# Reading a lysine-rich face: a nanobody against a TIGR04076 family protein

Lysine sets the tone of this site. Three of them line neighbouring strands of the target, a TIGR04076 family protein from Bacillota (the sequence may be one domain of it). Each offers a positive charge at the end of a long, greasy stem, so a binder can meet it with acid, with a polar group or with packing.

Target sequence: MADIMITAKEVKGHCAAGLKAGDKVVLRGATISLQESDAVCSFAFANLYPAVFAARLGKDLKELGLTTRTVQCIDPGPPYSEGGTVLFEVKII

Starting nanobody sequence: QVQLQESGGGLVQAGGSLRLSCAASGSDLRMLNTDWDRQAPGKQRELVATINSRGRTLYADSVKGRFTISRDNAKNTVYLQMNSLKPEDTAVYYCNASFEDYDGTTRDYWGQGTQVTVSS

Structure prediction before any mutation:
Amino acid sequence: MADIMITAKEVKGHCAAGLKAGDKVVLRGATISLQESDAVCSFAFANLYPAVFAARLGKDLKELGLTTRTVQCIDPGPPYSEGGTVLFEVKII
Amino acid sequence: QVQLQESGGGLVQAGGSLRLSCAASGSDLRMLNTDWDRQAPGKQRELVATINSRGRTLYADSVKGRFTISRDNAKNTVYLQMNSLKPEDTAVYYCNASFEDYDGTTRDYWGQGTQVTVSS
């Protein structure tokens, strides 16, 4: 399975996990590489994983309709919540 | 409106070097994350290197030890130094950068791409 870099590309509003644009989550083999990762939002990670797993198996995410290989976090942001929305890009590394 | 401009591409013989630049124009917004991607004909776009505001850099295994990403904050420019170039490095190289507005909102931008061709 491919290694993955997840990048917080955009942060709109307030992220409860404190993520900032540019923050990384790196998957190496069966692990989240703590040495190469900045922060992991547990809700966002669970939400992202179907797309991440497909990419790890070699699926081009554009073929799934994700034209920029981007998946949002679970929080819809204002006005629908008091928090914020993070857009994550999923890349094979 | 922010625009990203790649430069420094071209034709080079194997073993040679090129330095790509990605410069932001049209704004004094702060550049937070910059990726260099590449896409060869018939292949998926792939990450080459990334640098973020924390100073974290990551490289594709295929370029480790040969390519170096760096940032000049004064010029709001990110560089990709490409050494020991190989024909398989032939691709269009794209700059992708995220910027933070003063209110904490971020936006993500792509450049038009610059061709790198490495001949044997």

The lysines are K9, K24 and K91. Around them lie greasy M5 and V26, small A21 and G22, and the acidic D23, E36 and D38. The binder brings D35 and D108 to the lysines, R54 and R56 to the acids, and L58 to M5. Numbering runs sequentially along each chain, not by an antibody scheme.

Nothing here has been tested at the bench: every structure, and every effect on binding, is a model's prediction. Each design below alters the working design, the best so far, and replaces it only if it ranks higher.

## CDR1 and CDR3 around the lysines

What if N33→F and S98→T are made together? In the starting design, N33 in CDR1 packs on the target's G22 and hydrogen-bonds to K24, while the side chain of S98 in CDR3 hydrogen-bonds to the backbone of K9.

Predicted binding is far weaker, and the working design stays as it was. The model cannot place the variant with confidence, so its new contacts can't be read. One likely factor is that phenylalanine has no polar group to replace asparagine's bond to K24.

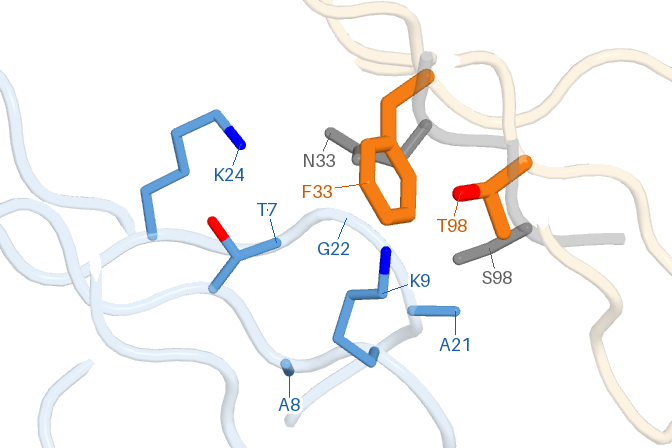
N33→F and S98→T near the target's K9, G22 and K24, with the old side chains gray, the new ones orange and the target's residues blue. Here and below, any dashes link polar atoms that lie close in one sampled model; the description keeps to bonds found in a majority of the models.

What would D35→P, L58→Y and R107→T do as a set? D35 forms salt bridges with the target's K9 and K91, though it also sits near the like charge of E89. L58 in CDR2 packs on M5, K24 and E36, and R107 only grazes E10.

This design underperforms in silico by a wide margin, and none of its substitutions is kept. No reliable pose comes with it. Proline carries no charge, so the loss of D35's pairing with two lysines is a plausible cause, though the three changes can't be separated.

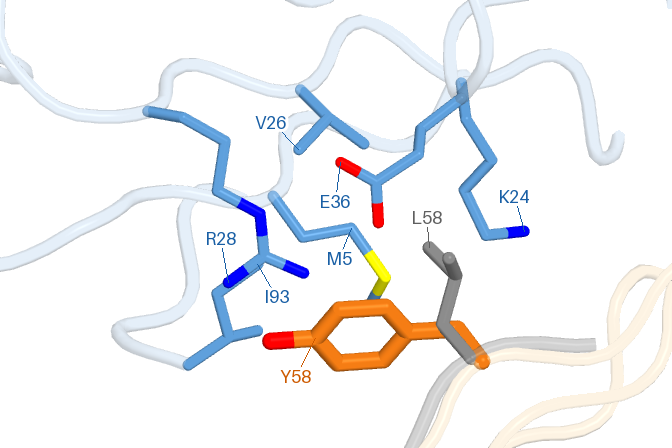
L58→Y laid onto the earlier design's pose, near the target's M5, K24, V26 and E36.

How does CDR3 take N96→W, T105→V and T106→V? N96 hydrogen-bonds to the target's K9. T105 makes only slight contact with V11, whereas T106 packs on E10 and A21 and pairs backbone to backbone with V11.

A large loss is predicted, so the working design is unchanged. Again the modelled placement is too uncertain to interpret. Tryptophan may simply be too bulky where a small amide met K9.

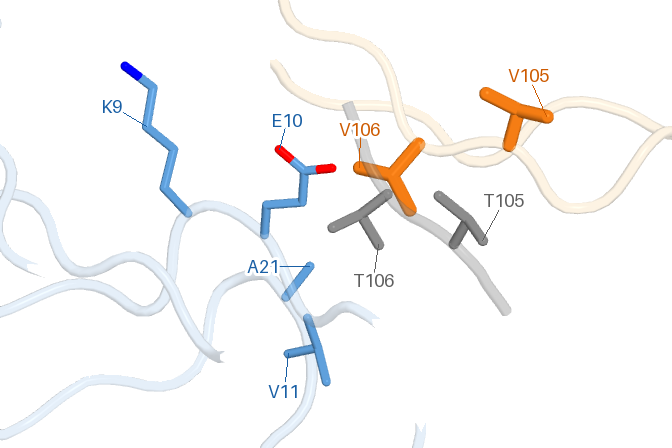
T106→V and T105→V near the target's K9, E10, V11 and A21.

## From the D38 loop to the K9 strand

Can the interface absorb N52→A, S53→D and D108→S? The side chain of N52 hydrogen-bonds to the backbone of the target's G22 and to D38, and also packs on G22. S53 brushes A21. D108 packs on K9 and E10 and forms a salt bridge with K9.

The design is expected to reduce affinity, a plain loss rather than a large one, and it is set aside. Its pose is not dependable. Alanine cannot make N52's hydrogen bonds and serine lacks D108's charge, so either gap could contribute.

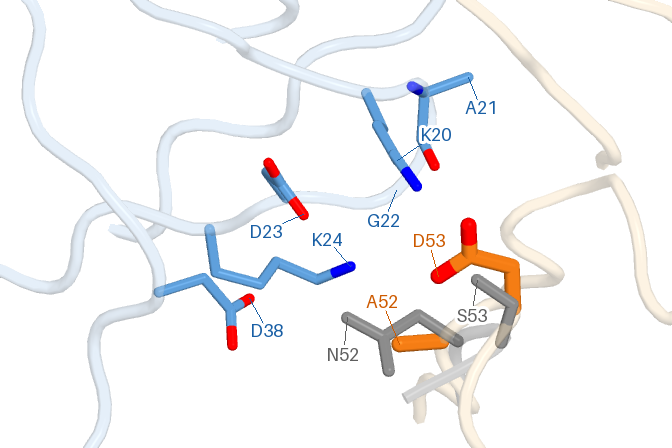
N52→A and S53→D laid onto the earlier design's pose, near the target's A21, G22, K24 and D38.

What follows from S98→L with T105→I? S98 still hydrogen-bonds to the backbone of the target's K9, and T105 still barely reaches V11.

This design outperforms the working design in silico and takes its place, carrying both substitutions forward. L98 now packs on K9 and A21, while I105 has no steady contact. D35 gains a salt bridge with K24, although N33, T50 and T106 lose some packing. Leucine probably suits the greasy stem of K9, but no variant isolates it from I105.

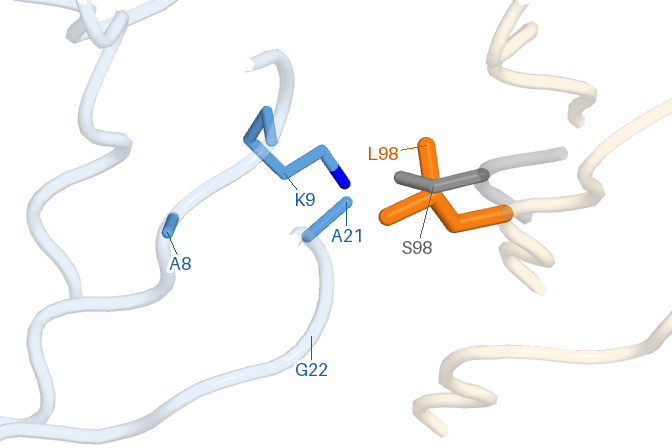
S98→L near the target's K9, A21 and G22.

What if N96→R is paired with L98→Y? N96 hydrogen-bonds to the target's K9, and L98 packs on K9 and A21.

Predicted binding drops sharply, and the working design holds. The model offers no trustworthy contacts for either new residue. Arginine brings a positive charge towards a lysine, and repulsion is a reasonable suspect.

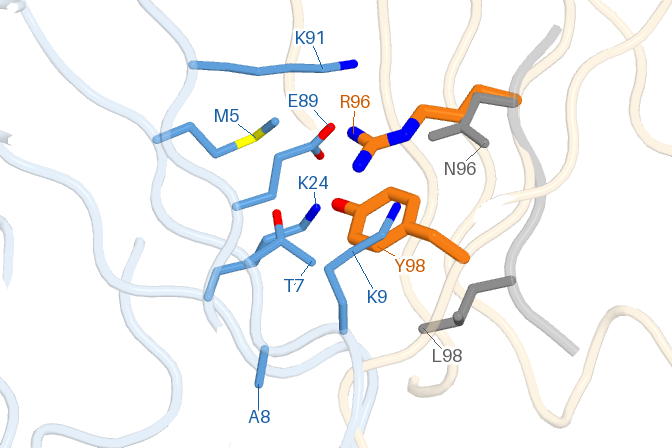
L98→Y and N96→R laid onto the earlier design's pose, near the target's K9, K24 and K91.

How do R56→L, L98→E and D108→S fare together? R56 is busy: it packs on the target's K24, E36, S37 and D38, its side chain hydrogen-bonds to the backbone of Q35 and E36, and it forms a salt bridge with D38. L98 packs on K9 and A21, and D108 pairs with K9.

The result is a predicted loss of plain size, so the three are dropped. L56 keeps only the packing on K24 and E36. E98 packs on K9 and gains a salt bridge with it, while S108 merely skims it. The charge lost at D38 has no replacement, which may outweigh the new pairing at K9.

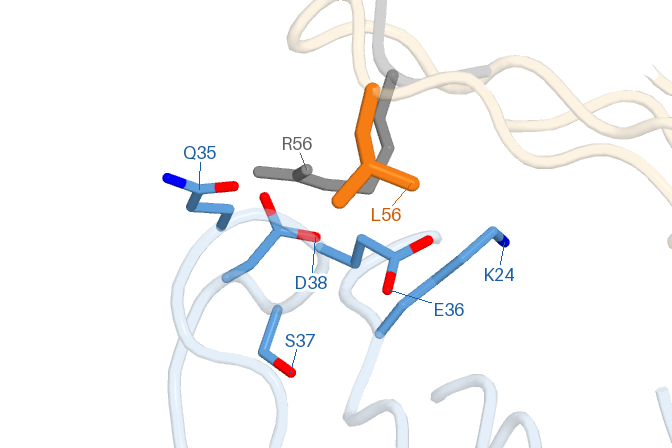
R56→L near the target's K24, Q35, E36 and D38.

## CDR2 over M5, K24 and V26

Would N33→Q, R54→K and L58→Y preserve enough of the old chemistry? N33 hydrogen-bonds to the target's K24, R54 forms salt bridges with D23 and D38 and packs on D38, and L58 packs on M5, V26 and E36.

In silico the design falls far behind, and the working design remains. No confident arrangement emerges. Lysine keeps the charge at 54, so the larger, more polar tyrosine on a greasy patch is one candidate cause, and not a proven one.

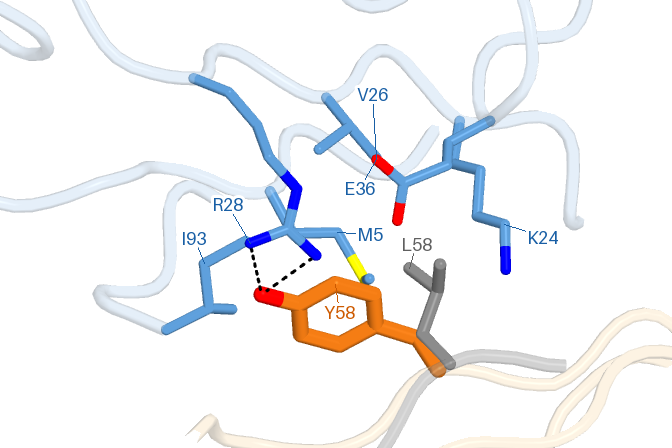
L58→Y near the target's M5, K24, V26 and E36.

What do N33→R and T50→Q do around K24? N33 hydrogen-bonds to that target lysine. T50 does too, and also packs on M5.

Affinity is expected to fall steeply, and neither substitution is kept. The new side chains cannot be placed reliably. Arginine at 33 would set positive charge against positive charge, a likely part of the problem.

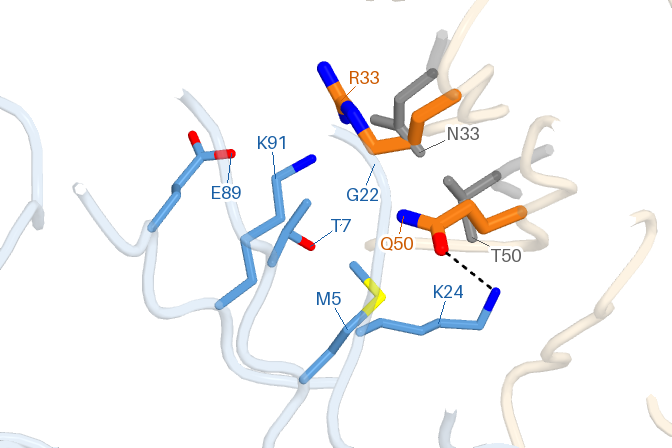
T50→Q and N33→R near the target's M5, G22, K24 and K91.

How does the site respond to D35→E, R54→Y and L98→W? D35 forms salt bridges with the target's K24 and K91, close to E89. R54 pairs with D23 and D38, and L98 packs on K9 and A21.

The outcome is a large predicted loss, with the working design untouched. The modelled pose is too doubtful to supply contacts. Glutamate keeps its charge, but tyrosine gives up the positive charge that met two acids, which probably hurts.

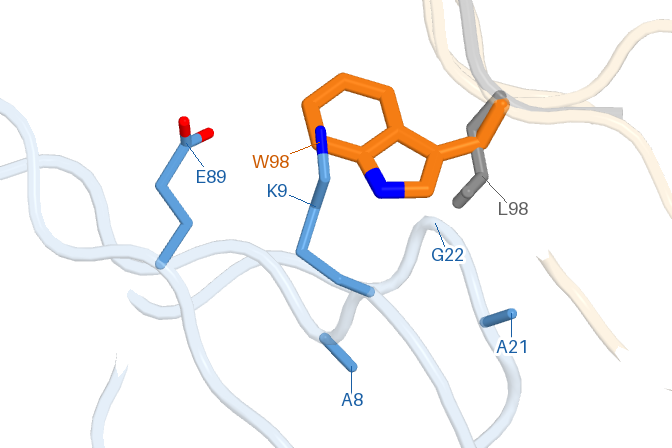
L98→W laid onto the earlier design's pose, near the target's K9, A21, G22 and E89.

What if three side chains change only modestly, with L32→V, T50→S and L58→I? L32 lightly touches the target's A21 and G22. T50 packs on M5 and hydrogen-bonds to K24, and L58 packs on M5, V26 and E36.

Predicted binding is stronger, and all three join the working design. V32 packs on A21, S50 keeps both of its contacts, and I58 packs on M5, K24 and V26. Elsewhere, the backbone of Y59 hydrogen-bonds to R28, D61 forms a salt bridge with R28, and the side chain of T106 reaches the backbone of K9. In exchange, N96 loses its bond to K9 and L98 its packing on A21. Small greasy and polar groups seem to fit here, but the credit is shared.

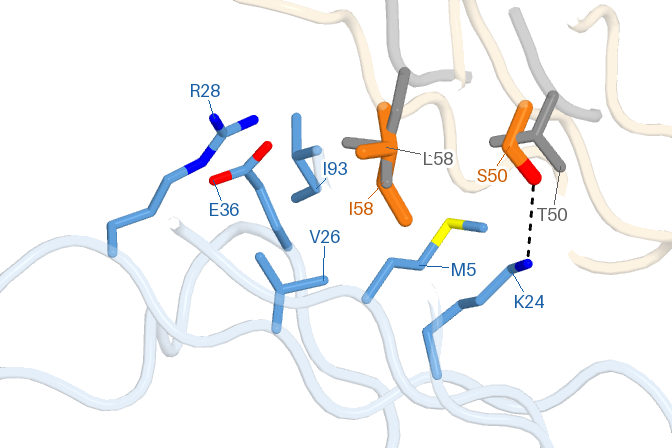
L58→I and T50→S near the target's M5, K24, V26 and E36.

## CDR3 on the K9 strand, CDR2 on the K24 strand

Can CDR3 accept N96→P and T106→M? N96 now only skims the target's K9 and K91, while the side chain of T106 hydrogen-bonds to the backbone of K9.

The design underperforms in silico, by a plain margin, and is not adopted. P96 skims K91 alone. M106 packs on E10 and A21 but gives up the bond to K9, and that lost polar contact may be the cost.

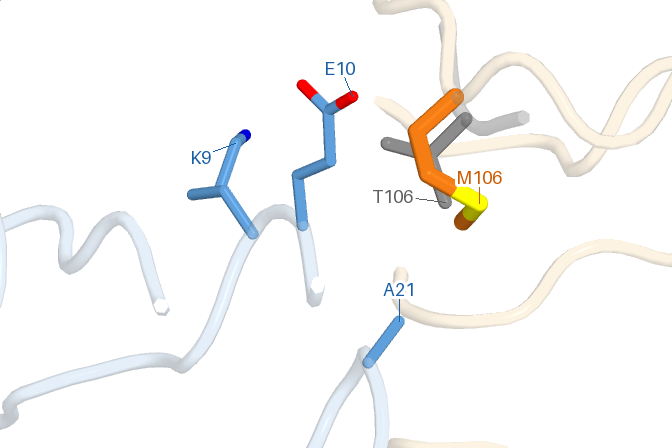
T106→M near the target's K9, E10 and A21.

What becomes of S50→N, N96→F and T106→N? S50 packs on the target's M5 and hydrogen-bonds to K24, N96 barely meets K9 and K91, and T106 bonds to the backbone of K9.

A large drop in affinity is expected, so the working design stands. N50 does well on paper, packing on M5 and K24 and keeping its hydrogen bond to K24. F96 and N106, however, have no steady contact, and D35 loses its salt bridge with K24. The weakened hold on the lysines is the likelier explanation.

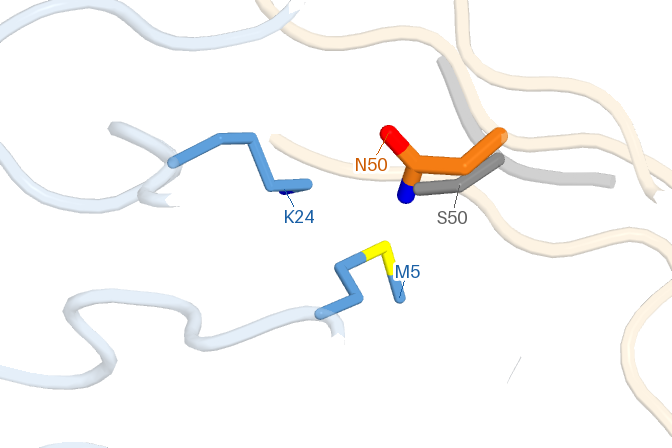
S50→N near the target's M5 and K24.

What happens around K24 with N33→L and S50→P? Both original residues hydrogen-bond to that target lysine, and S50 also packs on M5.

Predicted binding is much weaker, and both substitutions are discarded. L33 only grazes T7, G22 and K24, and P50 packs on K24 but not M5. The salt bridges of D35 with K24 and of D37 with K91 vanish as well. Neither new side chain can hydrogen-bond, which probably leaves K24 poorly satisfied.

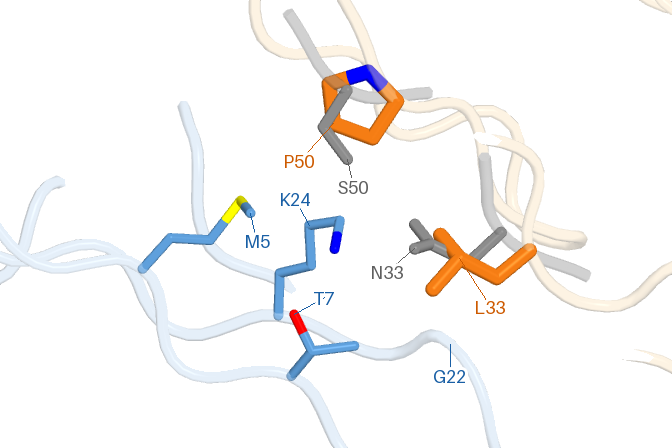
N33→L and S50→P near the target's M5, T7, G22 and K24.

Do larger or charged groups help, as N52→E, I58→Y and L98→F? N52 hydrogen-bonds to the target's D38 and the backbone of G22, I58 packs on M5, K24 and V26, and L98 packs on K9.

The model predicts a large loss, and the working design persists. Yet contacts are plentiful: E52 pairs with K24, Y58 adds packing on E36 and a side-chain hydrogen bond to its backbone, and F98 packs on K9 and G22. Against that, V32 loses A21, S50 loses M5 and D35 loses K24. E52 also sits near D38, and that clash of like charges may count against it.

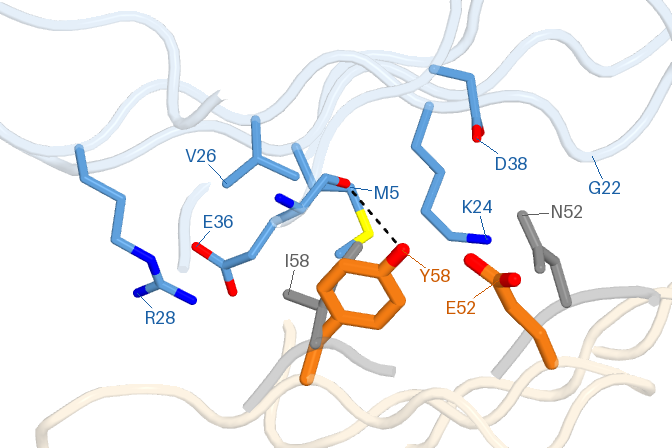
I58→Y and N52→E near the target's M5, K24, E36 and D38.

How does the working design take S50→T, I58→V and L98→T? S50 packs on the target's M5 and bonds to K24, I58 packs on M5, K24 and V26, and L98 packs on K9.

It is expected to reduce affinity, plainly but not drastically, so nothing changes. T50 packs on M5 and K24 without the hydrogen bond, V58 no longer reaches K24, and T98 hydrogen-bonds to K9. D35 also loses its salt bridge with K24. Valine is shorter than isoleucine, which may explain the lost packing.

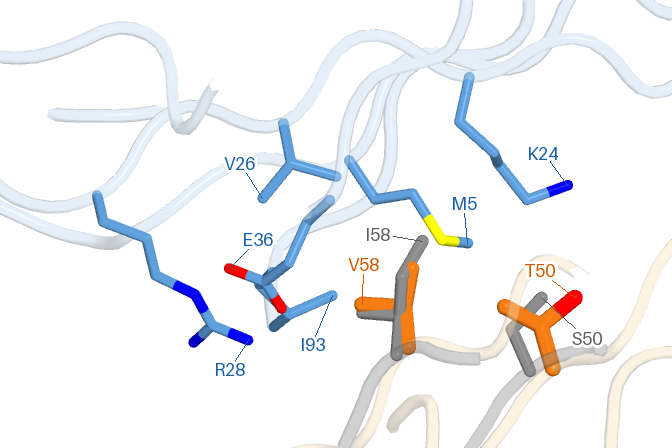
I58→V and S50→T near the target's M5, K24, V26 and E36.

What if I58→L, N96→R and L98→N are combined? I58 packs on the target's M5, K24 and V26, N96 skims K9 and K91, and L98 packs on K9.

Predicted binding collapses, and the working design is retained. No contacts can be trusted in this pose. Arginine at 96 again brings positive charge towards lysines, a plausible source of trouble.

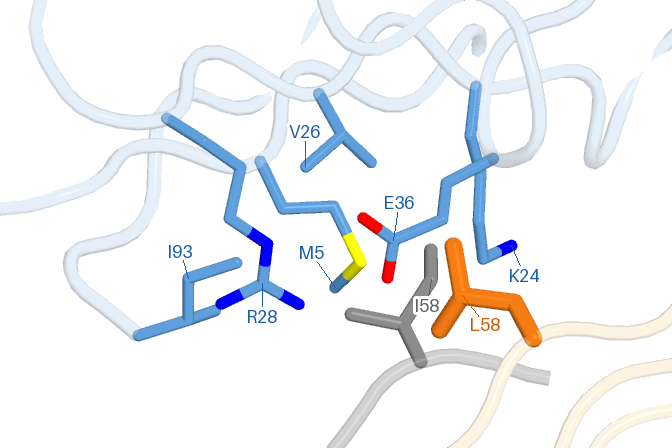
I58→L near the target's M5, K24, V26 and E36.

## The D38 loop and the edge of K24

What do R56→K, D103→Y and R107→Y change? R56 packs on the target's K24 and E36, its side chain hydrogen-bonds to the backbone of Q35 and S37, and it forms a salt bridge with D38. D103 and R107 have no steady contact.

This design is expected to enhance affinity, and all three substitutions enter the working design. K56 keeps the salt bridge with D38 but loses the rest, and neither tyrosine gains a steady contact. In the framework, D37 packs on K91, and Q44 packs on D60 and hydrogen-bonds to the backbone of G58. These shifts don't clearly explain the gain.

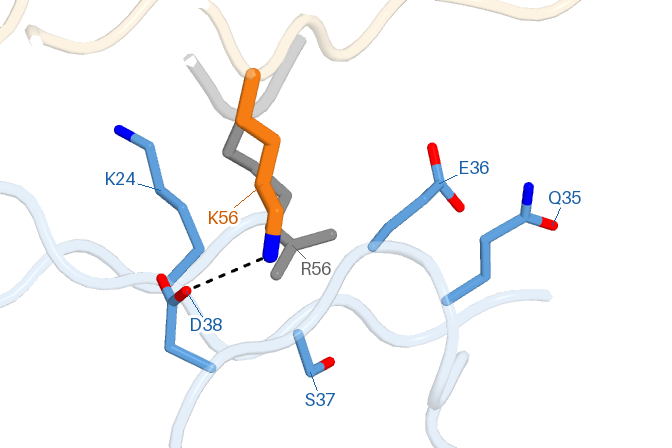
R56→K near the target's K24, Q35, E36 and D38.

Could L29→F and N33→D improve the grip on K24? L29 has no steady contact, and N33 hydrogen-bonds to that target lysine.

The prediction is a plain loss, and the working design is kept. D33 does form a salt bridge with K24, N52 regains its bond to D38, and R54 packs on D23 and D38. F29 touches nothing steadily, while D37 and Q44 lose packing in the framework. The contacts alone don't settle why the total is worse.

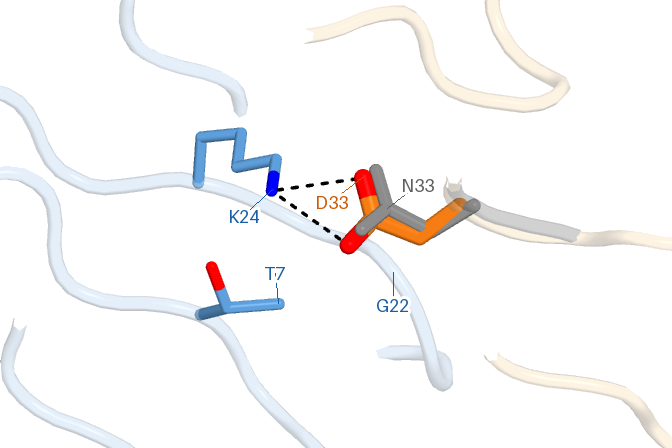
N33→D near the target's T7, G22 and K24.

## The complete interface

The best design overall is the one that gained K56, Y103 and Y107, on top of V32, S50, I58, L98 and I105. Its predicted binding is far stronger than the starting design's, and its modelled interface is confident.

Final nanobody sequence: QVQLQESGGGLVQAGGSLRLSCAASGSDLRMVNTDWDRQAPGKQRELVASINSRGKTIYADSVKGRFTISRDNAKNTVYLQMNSLKPEDTAVYYCNALFEDYYGITYDYWGQGTQVTVSS

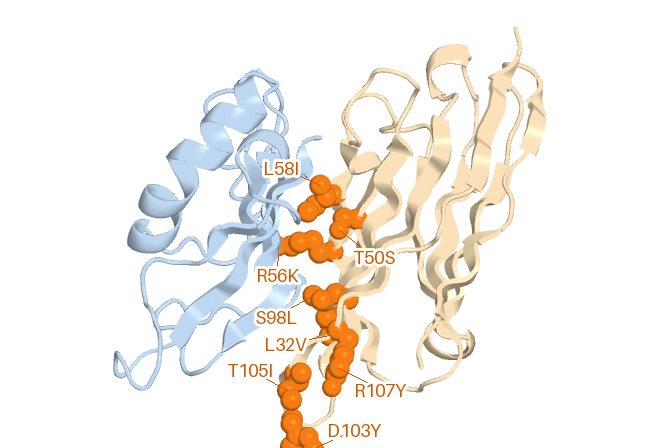
The whole final complex, with the target pale blue, the binder pale orange and the side chains that differ from the start shown as orange spheres.

## What this target wants from a binder

The predictions favor acids facing the lysines: D35 for K24 and K91, D108 for K9, and D37 for K91. Every design that altered D35 or D108 lost, always in company with other changes.

Beside K24, they favor asparagine at 33 and a small polar residue at 50. Phenylalanine, glutamine, arginine, leucine and aspartate at 33 all came with losses, so charge pairing alone is no guarantee. Over M5 and V26, position 58 favors isoleucine; tyrosine lost in each of its three designs.

Against K9, leucine at 98 looks best. Larger aromatics, polar groups and glutamate there all came with losses. Position 96 favors asparagine, and arginine so near the lysines is best avoided. T106 also seems worth keeping.

Towards D23 and D38, positive charge is favored at 54 and 56, with arginine kept at the first and lysine accepted at the second. N52 is best left alone. Since nearly every lesson comes from combined substitutions, each is a strong hint to test singly, not a rule.